# A minibinder against a bacterial pyrophosphokinase

The starting design is a 94-residue minibinder that lays a sheet of strands against a helix and neighbouring loops of its target, bacterial 2-amino-4-hydroxy-6-hydroxymethyldihydropteridine pyrophosphokinase. Every structure and binding outcome here is predicted by computation, not measured.

Target sequence: MTDKIYILLGSNLGNRKQNLETAIFKLQQRVDICINRVSSVYETEPIDLQDNGNSFLNQVIEISFDGFPENLLTTLEIIEFEMGRKNKGNYQSRIIDLDILFFNDRIVNSKTLKIPHKEILNRPFAMIPLLELESDLVHPEEKILVSHFLNKKNRNNVKLYN

Starting binder: MKLELKEEIETDDSVIEIFEGKFEDENGEKFVQVIFRIYDIDEDDVDPDEPLSLLSVIIVQNGKVITKDYGYEGEYFPRDEMEKEMLKRAKELI

The two are predicted to dock like this:
């Protein structure tokens, strides 16, 4: 049985598509991670008063990983650090966001980690690429299809990126 | 087996340390990576439901993983003692 662990990748700085590709490459270099599926890339236009002009590119991957969710989180943070580090300490630029959306059917509620992702059901930019990979995904806490939540959201600002 | 510290990352609430090494036994040469994370938690704020540290030990031979992660400790140790204990536990998996 292949794990169903979903990671959201996001970038809104620099060469956004290359940042997604670099993050995937770094994940692929981990011997304890297997990437099973990769979604299309989507672009999300800013829609609120605090828009800064840079749109996000988002992508979801499905992976297998045998460790605890907290170990995976640490691995993702290491990759974010490697990609964003200019100088050690507080002088660090982050060009990639890596978030755990789901970790199989696990529910985790700690200070450092919320699984499923706290905002997943409010974020079309995450649900759209996720449901491309797993259209019948059931939220383990809500016990309702993720697609039911997406159907109730305005998704006009999320477009396939080419 | 000798583990070398390859990287140390300070986060807002923890230190992450990455060790690597090679060793050989009767089955041939293996590569080992140890990742552990030590959270900055005051002794008085210890919560048994929250991790104090995390350990990941990966042993690879011929491109295949032959061991894996295990979790965290609920005991408080001074940071220097915690590092020694985590490395000791990583070596016991081999």
């Amino acid at each position: 049985m292949t794990d169903k662990i979903y990671i959201l990748l996001g970038s809104n700085l620099g060469n956004r598509k290359q940042n997604l590709e670099t993050a995937i490459f770094k994940l692929q270099q981990r011997v304890d991670i297997c990437i099973n599926r990769v979604s299309s890339v989507y672009e999300t236009e800013p829609i609120d008063l605090q828009d800064n002009g840079n749109s996000f590119l988002n992508q979801v991957i499905e992976i297998s990983f045998d460790g605890f969710p907290e170990n995976l989180l640490t691995t993702l943070e290491i990759i974010e650090f490697e990609m964003g580090r200019k100088n050690k300490g507080n002088y660090q630029s982050r060009i990639i966001d890596l978030d755990i959306l789901f970790f199989n059917d696990r529910i985790v509620n700690s200070k450092t980690l919320k699984i499923p992702h706290k905002e997943i059901l409010n974020r079309p930019f995450a649900m759209i690429p996720l449901l491309e990979l797993e259209s019948d995904l059931v939220h383990p806490e809500e016990k309702i299809l993720v697609s039911h939540f997406l159907n109730k959201k305005n998704r006009n600002n999320v477009k396939l990126y080419n | 087996m000798k583990l070398e510290l390859k990287e140390e990352i300070e986060t807002d609430d923890s230190v992450i340390e990455i060790f690597e090494g090679k060793f050989e036994d009767e089955n041939g040469e293996k590569f080992v990576q140890v990742i552990f994370r030590i959270y900055d938690i005051d002794e008085d704020d210890v919560d048994p439901d929250e991790p104090l540290s995390l350990l990941s030990v990966i042993i690879v031979q011929n491109g295949k993983v032959i061991t894996k992660d295990y979790g965290y400790e609920g005991e408080y140790f001074p940071r220097d003692e915690m590092e020694k204990e985590m490395l000791k536990r990583a070596k016991e998996l081999i």

The binder's Ile9, Ile16, Ile18 and Ile35 gather around Ile78 on the target helix, and its Val60 and Val65 meet the target's Val31. Each round makes substitutions in the parent sequence, the best binder so far, and is judged against it.

## The loops and outer strands

Round 1 makes D13N+E50Q. Loop residue Asp13 grazes target Thr112, while Glu50, also in a loop, lies against target Ser110 and Lys111 and hydrogen-bonds to the lysine's backbone. Does the pair tighten or loosen the modelled complex?

Neither; it is about unchanged, and the parent stays. Asn13 still grazes Thr112. Gln50 trades its old partners for that threonine, which binder Tyr39 also reaches, so the new contacts may offset the lost ones.

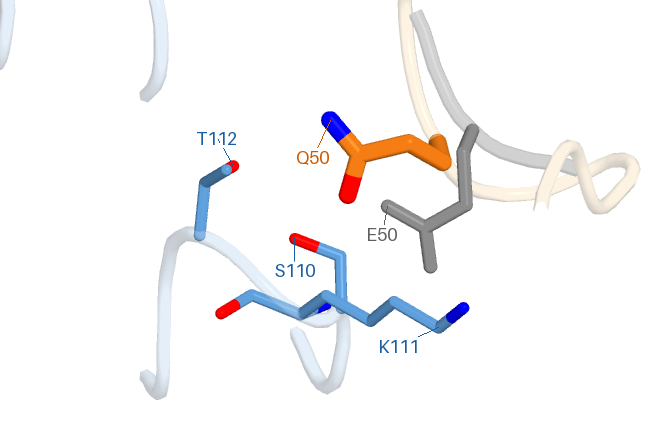
E50Q beside target Ser110, Lys111 and Thr112, with the old side chain gray, the new one orange and target residues blue. Here and below, any dashes link polar atoms that lie close in one sampled model; a bond that most other predictions lack is treated as absent in the text.

Round 2 makes I58L+G71D. Ile58, on strand 4, rests against target Asp32; Gly71, on strand 5, has no steady partner. Does the pair leave predicted binding intact?

Yes, essentially untouched, and the parent stays. Leu58, similar in size and character to isoleucine, keeps the contact. Asp71 only brushes target Phe68 and Asn71, apparently too lightly to matter.

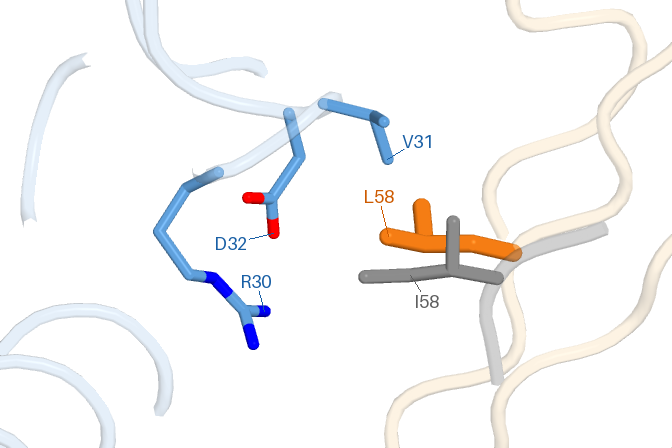
I58L with target Arg30, Val31 and Asp32.

Round 3 makes V65T+Y70F on strand 5. Val65 sits against target Val31, and Tyr70 skims target Phe68 and Asn71. Does this reduce computed affinity?

Yes, it seems to decrease, so the variant is dropped. Thr65 only grazes target Val31 and Asp66, Phe70 has no steady partner, and binder Ile58 leaves target Asp32. A hydroxyl may suit the nonpolar Val31 poorly, though either substitution could be responsible.

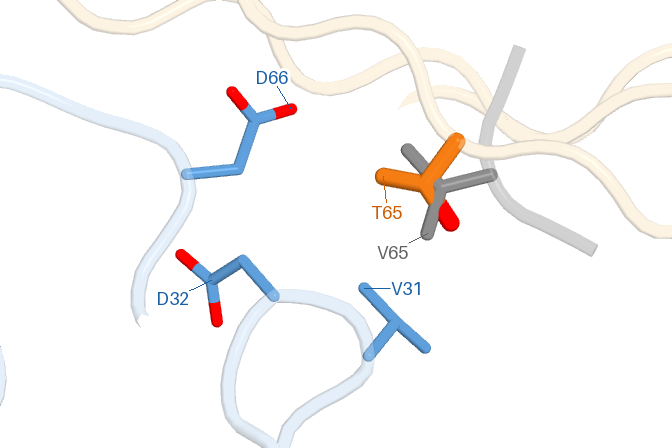
V65T with target Val31, Asp32 and Asp66.

## The middle of the sheet

Round 4 makes Q33I+L54A. Gln33, on strand 3, hydrogen-bonds to target Arg30, and Leu54, on strand 4, leans on target Glu70. Would you agree that this variant is a better predicted binder than the parent?

You should disagree: it is predicted to bind far worse and is discarded. No reliable pose emerges, so new contacts cannot be read. Isoleucine cannot make glutamine's side-chain hydrogen bond and alanine has little reach; either loss might matter.

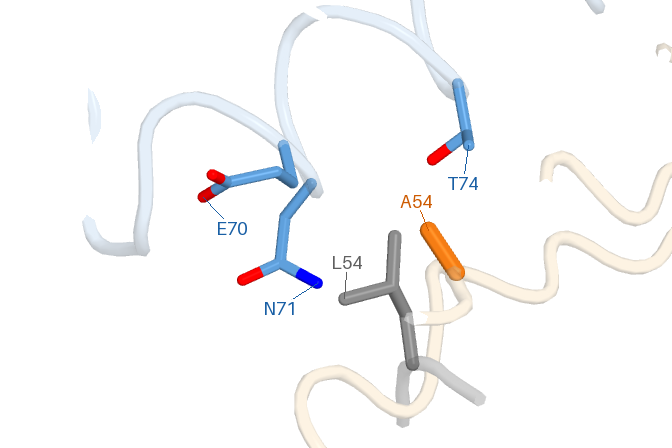
L54A with target Glu70, Asn71 and Thr74.

Round 5 makes I35M+E50Q+L54F. Ile35, on strand 3, touches target Ile78; Glu50 meets target Ser110 and Lys111, and Leu54 meets target Glu70. Are these tolerated without loss of predicted affinity?

Yes, with affinity about unchanged, and the parent stays. Met35 and Phe54 keep the old partners, while Gln50 has none. The pose shifts: binder Gln33 loses target Arg30, but binder Glu73 gains target Phe68 and a salt bridge to Arg106, perhaps in compensation.

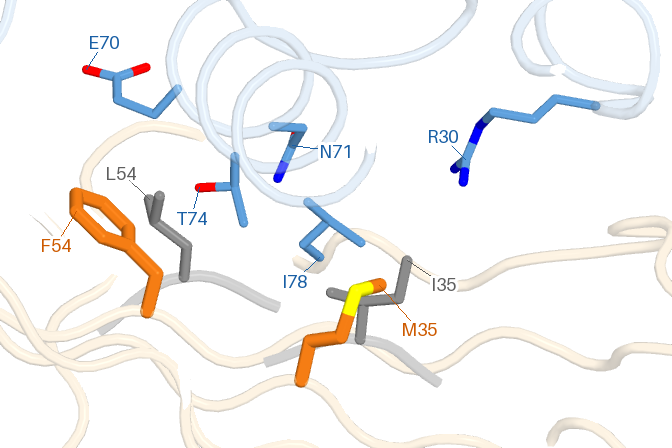
L54F and I35M with target Arg30, Glu70, Asn71, Thr74 and Ile78.

Round 6 makes I35Y+K68M. Ile35 lies against target Ile78, while Lys68, on strand 5, just reaches target Asp66. Does the modelled complex tighten or loosen?

It loosens greatly, with no trustworthy pose, and the parent stays. Tyrosine's rigid ring may fit poorly where flexible methionine was accepted, though the loss of a positive charge near Asp66 could contribute.

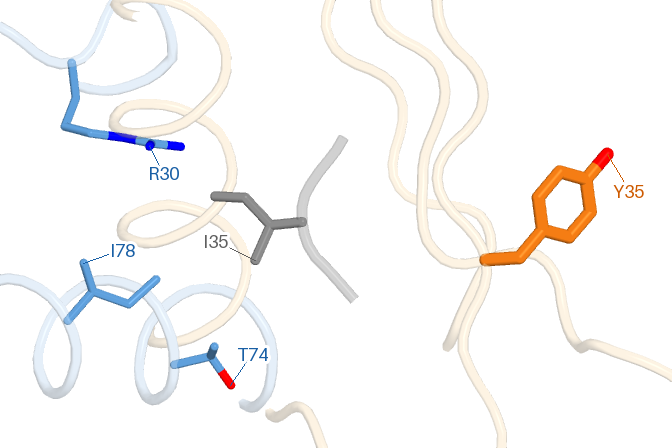
I35Y, laid onto the earlier design's pose, with target Arg30, Thr74 and Ile78.

Round 7 makes I16M+E50Q+L54G. Ile16, on strand 2, covers target Thr74 and Ile78; Glu50 and Leu54 again start at the target's Lys111 loop and Glu70. Does predicted binding stay intact?

No, it is severely impaired, and the variant is dropped. In a shifted pose, Met16 keeps its partners and Gln50 hydrogen-bonds to target Thr112 and the Lys111 backbone, but Gly54 touches nothing steadily. New salt bridges from binder Glu7 and Asp45 to target Arg85 and Lys111 bring no rescue. Together with round 4, this suggests that position 54 needs some bulk.

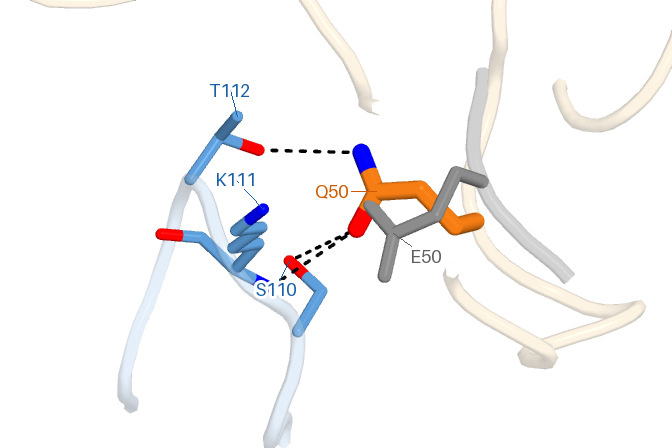
E50Q with target Ser110, Lys111 and Thr112.

Round 8 makes I18M+V60P. Ile18, on strand 2, contacts target Ile78, and Val60, on strand 4, contacts target Val31. Does computed affinity fall?

Yes, sharply, and the parent stays. The binder cannot be placed with confidence. Proline lacks the backbone NH that strands use for pairing and may distort the sheet, but Met18 is not tested alone.

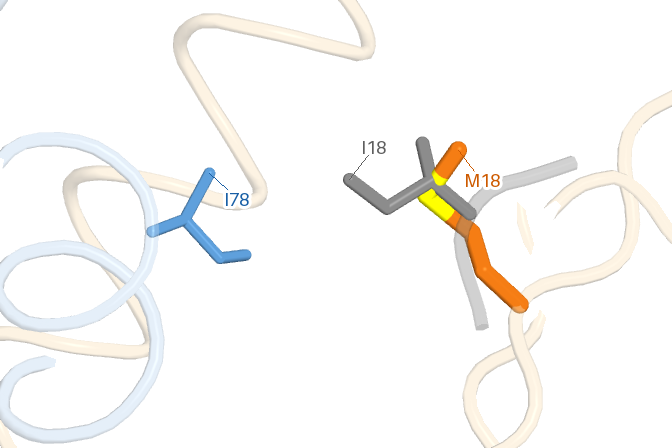
I18M, laid onto the earlier design's pose, with target Ile78.

## The flanks of the interface

Round 9 makes F31E+G71K. Neither Phe31, on strand 3, nor Gly71 has a steady target contact. Is it fair to expect this variant to bind better than the parent?

It is: predicted binding improves, and both substitutions are carried forward. Glu31 remains out of contact, but Lys71 lies along target Phe68 and Glu70 and forms a salt bridge with the latter, despite the like charge of target Arg106 nearby. Binder Tyr39 reaches target Thr112, and binder Glu7 no longer crowds target Glu82. Lysine's reach and charge plausibly supply what Asp71 did not, although Glu31 may share the credit.

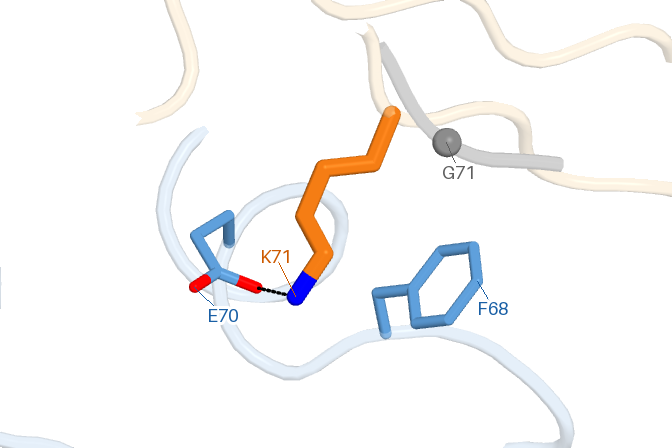
G71K with target Phe68 and Glu70.

Round 10 makes I35Y+T67K. Ile35 adjoins target Ile78, and Thr67, on strand 5, brushes target Asp32. Is the pair tolerated without loss of modelled affinity?

No, much is lost, and the parent stays. Tyr35 still touches Ile78, Lys67 has no steady partner, and binder Lys68 settles against target Asp66. These contacts do not explain the drop, but a second large loss involving tyrosine points to a poor fit at position 35.

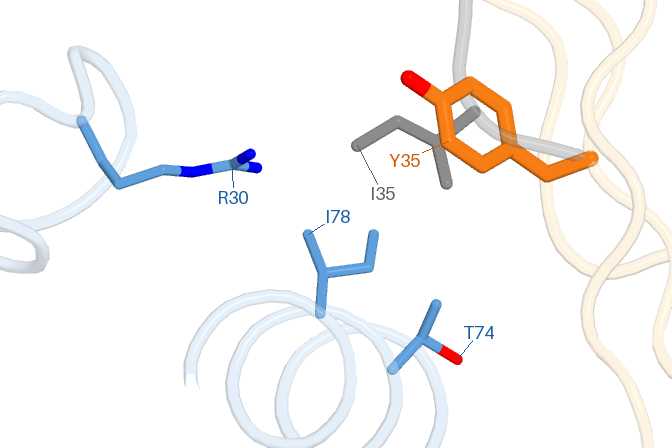
I35Y with target Arg30, Thr74 and Ile78.

Round 11 makes E10A+E73Y. Glu10, on strand 1, and Glu73, in a loop, have no steady hold on the target. Does the predicted complex tighten or loosen?

It tightens, and the variant becomes the parent sequence. Neither new residue makes a steady contact, so the interface offers no direct explanation.

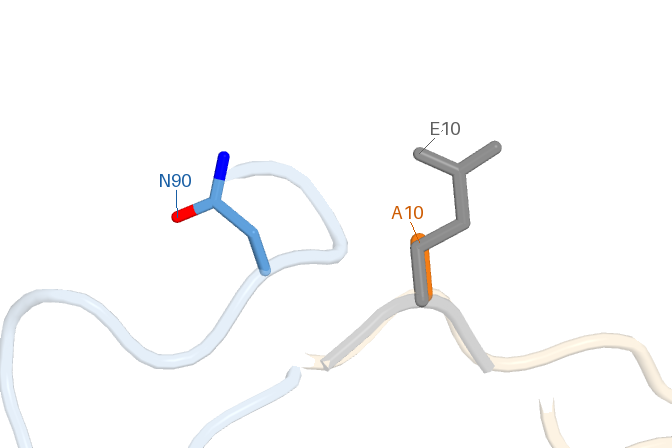
E10A with target Asn90.

Round 12 makes E7F+L54I. Glu7, on strand 1, now forms a salt bridge with target Arg85, and Leu54 still meets target Glu70. Is binding left intact in the model?

Yes, almost unaffected, and the parent stays. Phe7 has no steady partner, while Ile54 reaches target Glu70 and Asn71. Binder Ser56 and Asp69 let go of that asparagine, but binder Lys68 pairs with target Asp66 and Tyr70 hydrogen-bonds to target Asp32. Gains and losses may cancel.

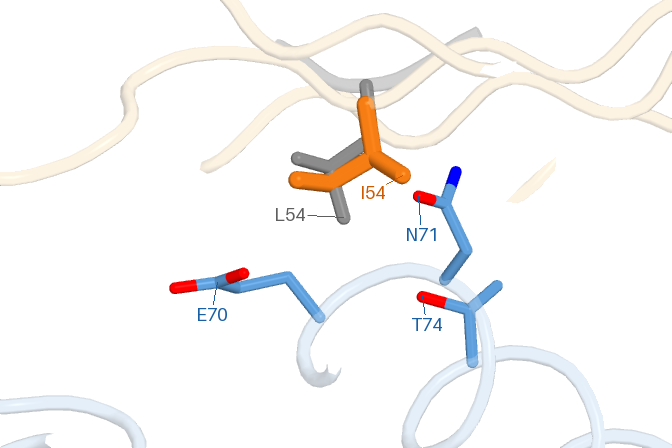
L54I with target Glu70, Asn71 and Thr74.

Round 13 makes A10E+Q33E+K64E. Gln33 hydrogen-bonds to target Arg30; Ala10 and strand 5's Lys64 have no steady contacts. Does this reduce predicted affinity?

No, it seems to increase, and all three are kept, restoring the original Glu10. Glu33 turns the hydrogen bond into a salt bridge with Arg30. Glu10 and Glu64 stay out of contact, and binder Lys71 keeps its bridge to target Glu70 while no longer lying against it. The new charge pair is the likeliest cause, though it is not isolated.

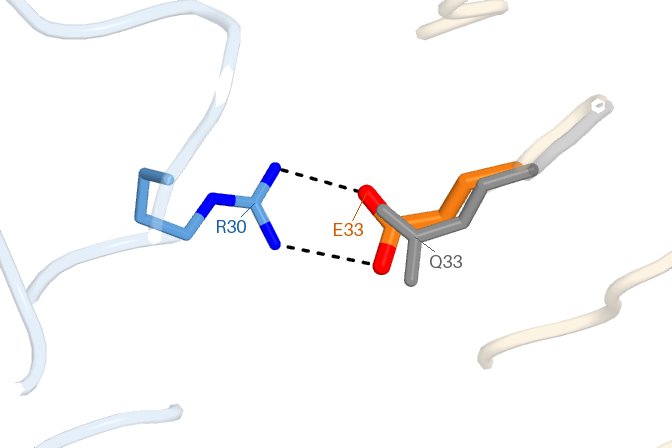
Q33E with target Arg30.

## Along the target helix

Round 14 makes I9L+S56V. Ile9, on strand 1, nestles against target Ile78 and Phe81, and Ser56, on strand 4, hydrogen-bonds to target Asn71. Would you agree that the variant should outperform the parent in the model?

You should disagree: it is predicted to bind far worse, has no dependable pose, and is discarded. Valine lacks serine's hydroxyl, and leucine branches differently from isoleucine; either could upset the fit against the helix.

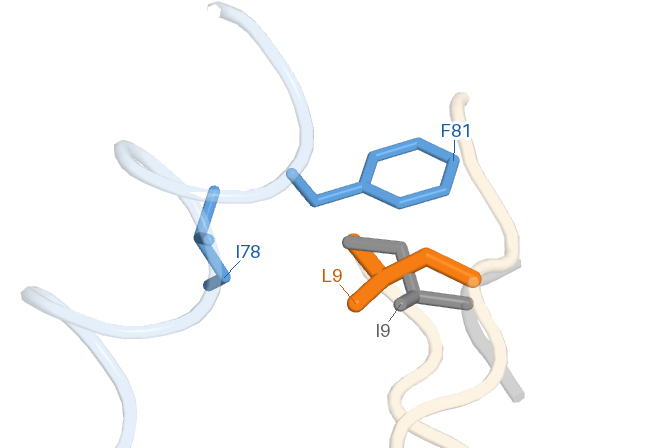
I9L with target Ile78 and Phe81.

Round 15 makes R37E+L54N. Arg37, on strand 3, touches and hydrogen-bonds to target Thr74 and forms a salt bridge with target Glu77. Leu54 rests on target Glu70. Is the pair tolerated without loss of computed affinity?

Yes, affinity is about level, and the parent stays. Glu37 keeps Thr74 but faces a like charge in Glu77. Asn54 touches target Glu70 and Asn71 and hydrogen-bonds to Thr74 and the Glu70 backbone, which may offset both the repulsion and the loosened hold of binder Glu7, Ser56 and Val60.

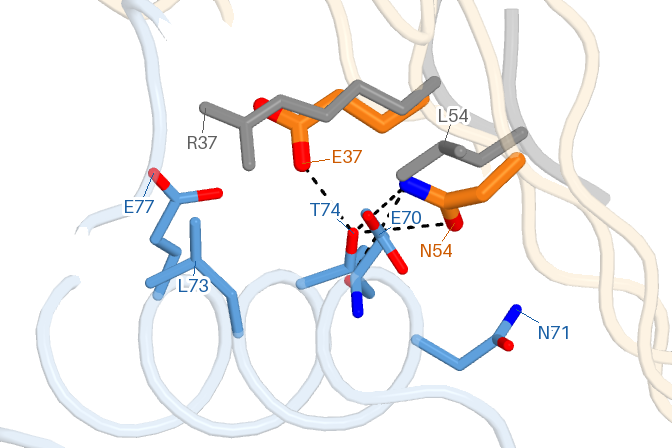
R37E and L54N with target Glu70, Asn71, Leu73, Thr74 and Glu77.

## What this target wants

The best design comes from round 13. It carries F31E+Q33E+K64E+G71K+E73Y, has a confidently modelled interface, and is predicted to bind far better than the start.

Final binder: MKLELKEEIETDDSVIEIFEGKFEDENGEKEVEVIFRIYDIDEDDVDPDEPLSLLSVIIVQNGEVITKDYKYYGEYFPRDEMEKEMLKRAKELI

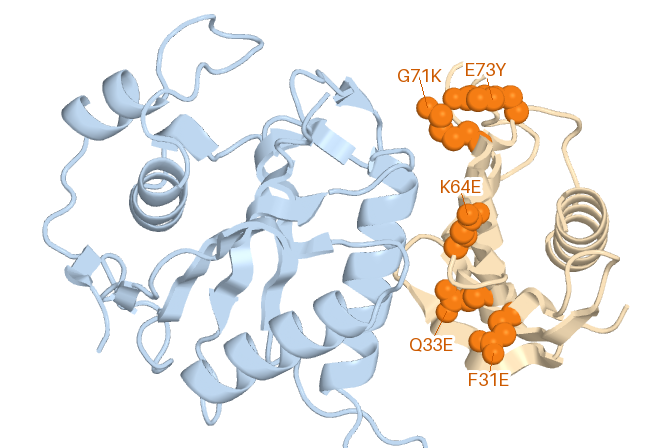
The final complex, with the target pale blue, the binder pale orange and side chains that differ from the start as orange spheres.

The predictions favor an aliphatic centre: binder isoleucines at 9, 16, 18 and 35 around target Ile78, and valines at 60 and 65 against target Val31. Around it they favor complementary charges, with binder Glu33 facing target Arg30 and binder Lys71 facing target Glu70. Binder Ser56 keeps a hydroxyl for target Asn71. Positions 7, 37 and 50 appear more forgiving, and position 54 accepts leucine, isoleucine, phenylalanine or asparagine.

The predictions argue most consistently against tyrosine at 35 and alanine or glycine at 54. Proline at 60, threonine at 65, isoleucine at 33 and valine at 56 are also suspect, although each was tried only alongside another substitution.